Interviewer: A phenylalanine on one strand of our target, a DUF4440 domain-containing protein from Actinomycetes, meets two helices of a 63-residue minibinder.

The target: MTTDRTDAPDAVAAEFFDRYRQALLDRDEAAVADLYAVPALILFPGQSLPVTSRTQTEQFFGSSWSQYEGVTGMTSDVRVVAATAHSVWADVTWHHDGPGEGTERFVYQLVRTDDGWRIAVLTPMDV

The starting binder: ESSEELEEIAREMMEEIREYYESKGGHLTQEEIDELIRYVQKKYGKHFSRIIIAFILQYLVNQ

Designer: That is target F44. Every structure and binding effect here comes from computer prediction, with nothing measured. Each candidate is compared with the template, the best design so far.

Interviewer: Binder F55, in helix 3, rests against target Y36, I42, F60 and F61. In what direction, if any, would F55Q move binding?

Designer: Downward, in the prediction. The candidate has no reliable placement, but this greasy pocket probably suits a polar amide poorly.

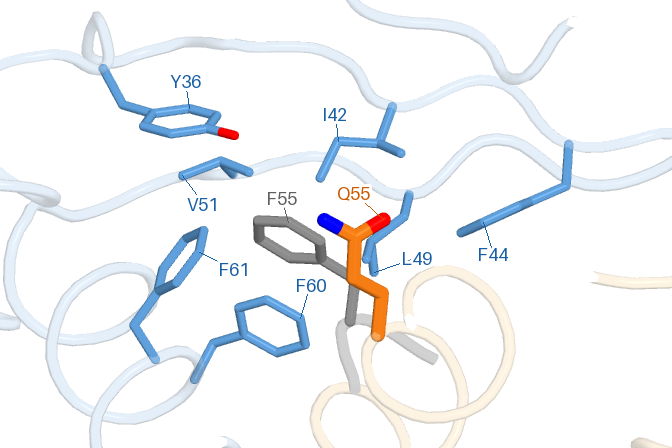
F55Q near target Y36, I42, F60 and F61, with the old side chain gray, the new orange and target residues blue. Here and below, any dashes link polar atoms that lie close in one sampled model; the text goes by what most predictions agree on, which may be fewer bonds.

Interviewer: Binder D34, in helix 2, hydrogen-bonds to target S66, and binder loop residue S49 touches target E104. Do D34N and S49D render the binder less effective?

Designer: Yes, less effective as modelled, with an uncertain pose. Aspartate may repel target E104, though either swap could be responsible.

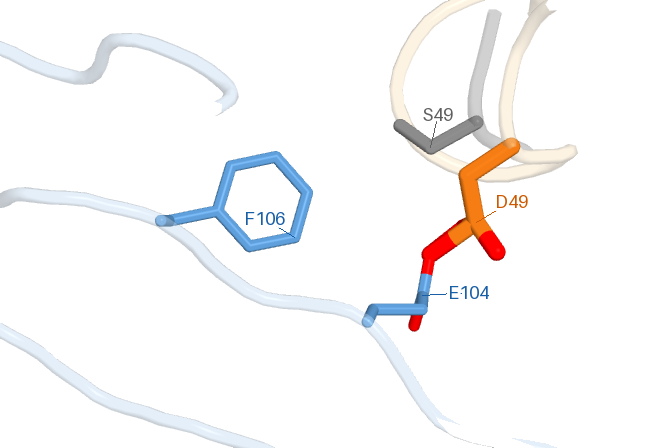
S49D beside target E104 and F106.

Interviewer: Binder L6, in helix 1, touches target P45 and V127; binder I52, in helix 3, meets target F44, F106 and P124. Would L6H and I52H, with S49M beside target E104, mature affinity?

Designer: No, predicted affinity erodes. The new contacts are unclear; histidines may be too polar for those patches.

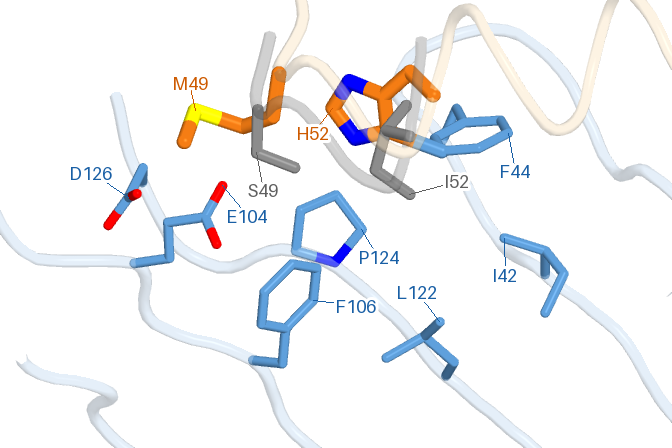
I52H and S49M near target F44, E104, F106 and P124.

Interviewer: Take F55W in the aromatic pocket, plus Y59F, where the helix 3 tyrosine touches target L49 and P50. Stronger or weaker than the template?

Designer: Neither; it is predicted about on par, so the template stays. No dependable pose explains why.

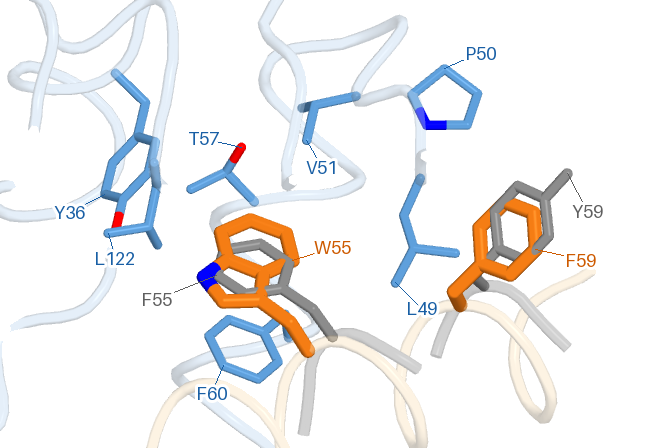
F55W and Y59F near target Y36, L49, P50 and F60.

Interviewer: Binder I51, in helix 3, contacts target F106. Which way would I51Q move binding, paired with the pocket swap F55W?

Designer: Sharply upward in the prediction, and both enter the template. Binder Q51 hydrogen-bonds to target Y20 and Y68, and through its backbone to E104. Binder W55 keeps the old pocket contacts and adds target V51 and T57, while binder R38 gains a salt bridge to target E69. Satisfying tyrosine hydroxyls while filling the pocket plausibly helps, but the swaps share the credit.

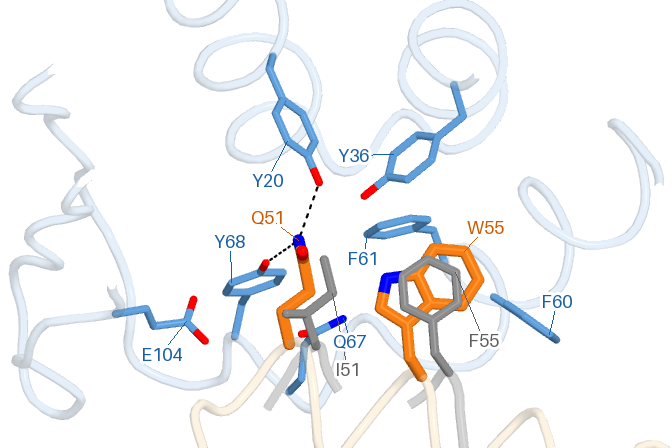
F55W and I51Q among target Y20, Y36, F60, F61 and Y68.

Interviewer: Binder I33, in helix 2, only grazes target S63. Does I33F make the binder less effective?

Designer: Yes, far less, as computed. The ring reaches target S64, while binder I37 loses target S64 and Q67, suggesting that the bulk displaces its neighbor.

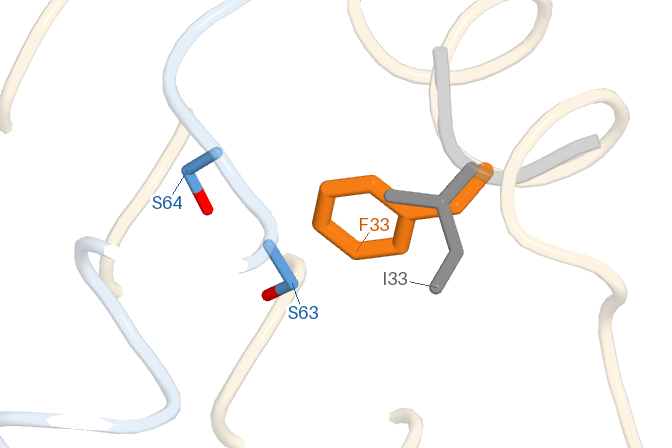
I33F beside target S63 and S64.

Interviewer: Binder Q58, in helix 3, touches target F60 and hydrogen-bonds to S64. Would Q58W count as affinity-maturing?

Designer: Yes, predicted affinity matures, and the swap is kept. Tryptophan lies against target Q56 and F60, and its broad face probably outweighs the lost bond. Binder Q51 also trades target Y68 for Y36.

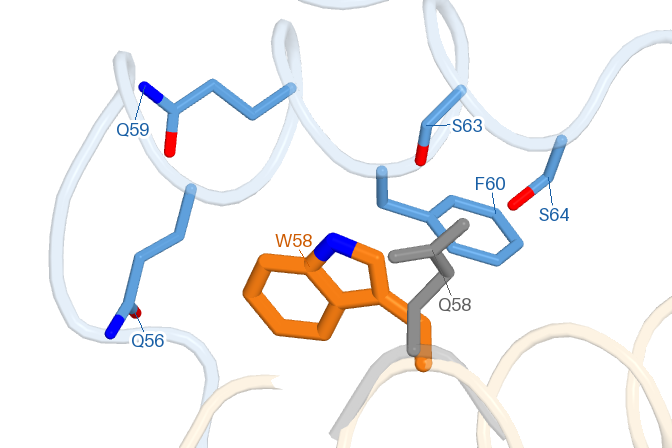
Q58W near target Q56, F60 and S64.

Interviewer: Binder I37, in helix 2, meets target S64 and Q67; binder Y59 now touches only target L49. Is a candidate with I37L and Y59F stronger or weaker?

Designer: Stronger, as modelled, and both carry forward. Leucine keeps the same partners, while binder F59 contacts target L49, P50 and V51. That nonpolar strand may prefer a ring without a hydroxyl, though neither swap is isolated.

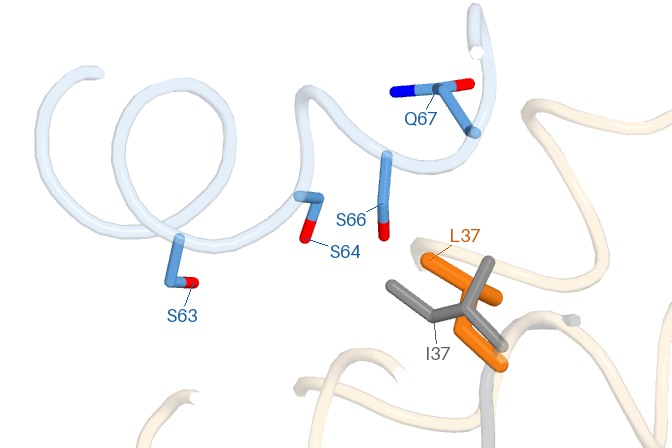
I37L beside target S64 and Q67.

Interviewer: Binder D34 bonds to target S66. Binder R50, starting helix 3, hydrogen-bonds to target H96 and the backbones of Q67 and G100. Where would D34P with R50K move binding?

Designer: Steeply downward, by prediction. Lysine keeps target H96 but misses both backbones, and proline hardly reaches target S66. Lysine probably cannot replace arginine's branching hydrogen bonds, and proline may distort helix 2.

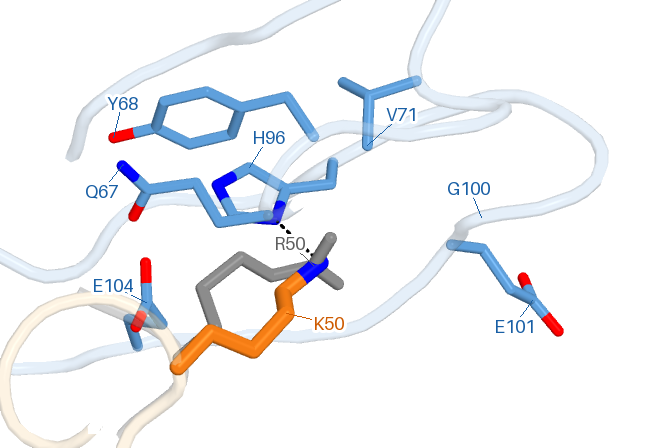
R50K among target Q67, H96, G100 and E104.

Interviewer: Binder K42, in helix 2, has no lasting contact. Binder S49 bonds to target E104 and touches F106; binder I56, in helix 3, meets target F44. Do K42R, S49P and I56V render it less effective?

Designer: No, more effective in the prediction, so all three stay. Proline touches target E104, F106 and P124, valine retains F44, and arginine finds no regular partner. Proline might stiffen the loop, but its share is unknown.

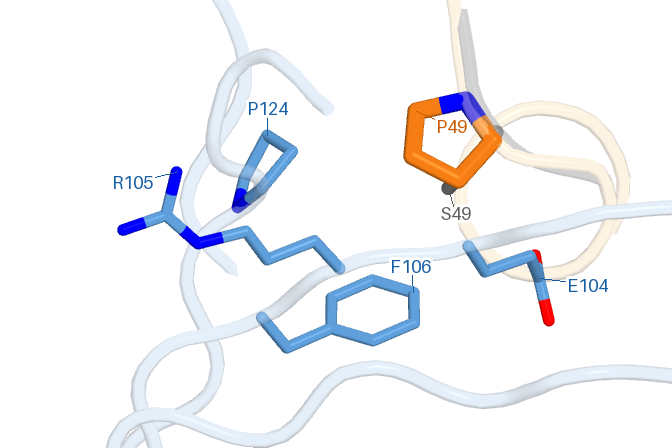
S49P near target E104, F106 and P124.

Interviewer: Binder Q30, in helix 2, bonds to target S63's backbone. Would Q30S mature affinity, together with P49Y at that loop contact?

Designer: No, computed affinity erodes. Tyrosine adds target T103, R105 and V127, but serine loses S63. Perhaps extra surface cannot repay the lost bond or loop rigidity.

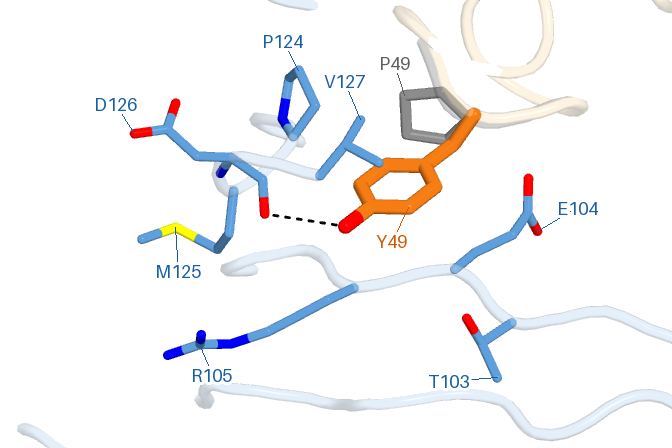
P49Y near target T103, R105, P124 and V127.

Interviewer: Binder A10, in helix 1, sits against target F44. Is A10K stronger or weaker?

Designer: Neither; predicted binding is about level, and alanine stays. Lysine retains target F44 and bonds to P45's backbone, but binder E7 and F48 lose contacts with that target loop, possibly cancelling the gain.

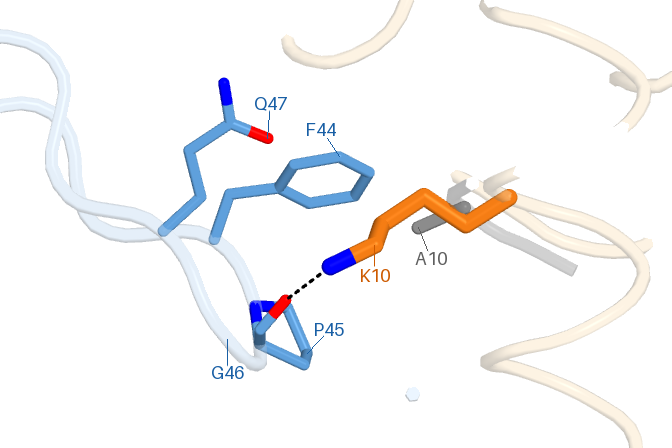
A10K beside target F44, P45 and G46.

Interviewer: Binder Q30 bonds to target S63, and binder F59 covers target L49, P50 and V51. In what direction would Q30L with F59Y move binding?

Designer: Far downward, as modelled. Leucine merely brushes target S63, and tyrosine loses target V51. The missing hydrogen bond and added hydroxyl may both cost something.

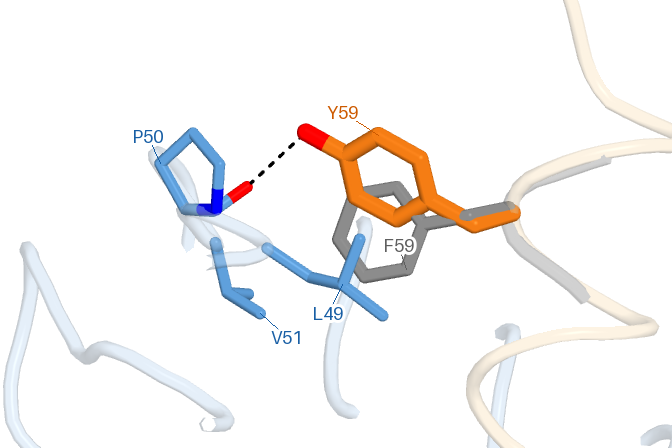
F59Y beside target L49, P50 and V51.

Interviewer: Binder I33 skims target S63, binder L37 meets target S64 and Q67, and binder P49 touches target E104, F106 and P124. Do I33L, L37F and P49V leave it less effective?

Designer: Yes, less effective by prediction. Leucine settles against target S63, phenylalanine trades S64 for S66, and valine loses P124. Hydrogen bonds to target H96 and Y20 also vanish, suggesting a shifted fit with no single identifiable cause.

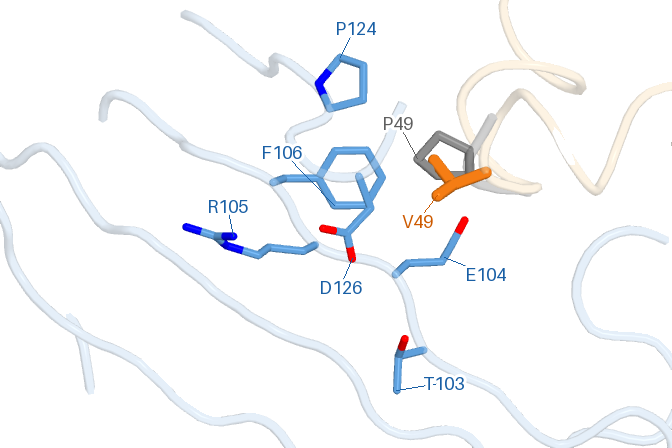
P49V near target E104, F106 and P124.

Interviewer: Binder W55 now contacts target I42, V51 and F60. Would W55V be affinity-maturing?

Designer: No, expected affinity erodes. Valine keeps target I42 and F60, but both it and binder F59 lose target V51. It probably underfills the pocket.

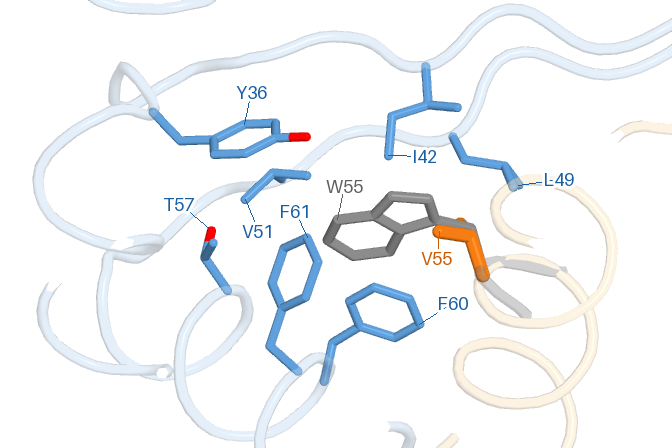
W55V among target I42, V51 and F60.

Interviewer: From those same tryptophan contacts, is W55F stronger or weaker than the template?

Designer: Weaker, as computed. Phenylalanine touches target I42, F60, F61 and L122 but misses V51, and binder Q51 switches from target Y36 to Y68. The larger ring may both fill the pocket and position that glutamine.

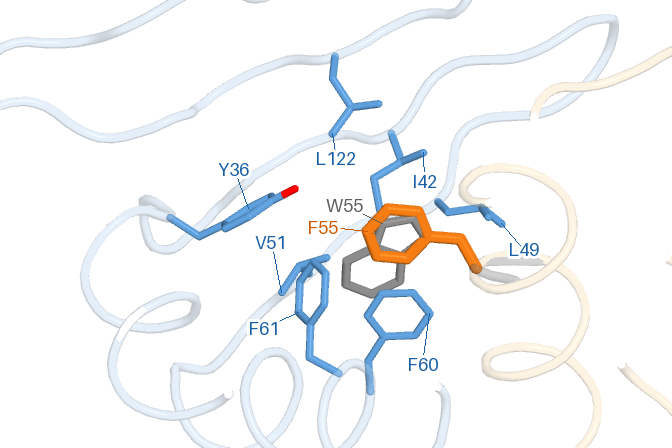
W55F among target I42, V51, F60, F61 and L122.

Interviewer: Which design comes out best overall?

Designer: The one carrying I37L, K42R, S49P, I51Q, F55W, I56V, Q58W and Y59F. It is predicted to bind far better than the start, with a confidently modelled interface.

Its sequence: ESSEELEEIAREMMEEIREYYESKGGHLTQEEIDELLRYVQRKYGKHFPRQIIAWVLWFLVNQ

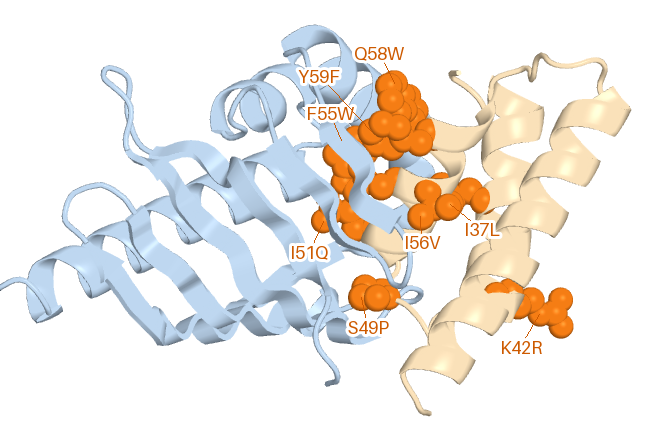
The final complex, with the target pale blue, the binder pale orange and side chains changed from the start as orange spheres.

Interviewer: What does this target want from a binder?

Designer: The predictions favor an interface carried by helix 3, with tryptophans at binder positions 55 and 58 against target F60. Single swaps support both. Grouped swaps suggest glutamine at binder 51 for the target's tyrosines, arginine at 50 for backbone hydrogen bonds, and nonpolar side chains at 52 and 59.

Around that core, the favored binder has proline at 49, leucine at 37, and hydrogen-bonding Q30 and D34, while A10, M13, M14 and V56 cover target F44. The predictions discourage a smaller or polar residue at binder 55 and a bulky ring at 33. Less certainly, they argue against an acid beside target E104 and against giving up helix 2's hydrogen bonds.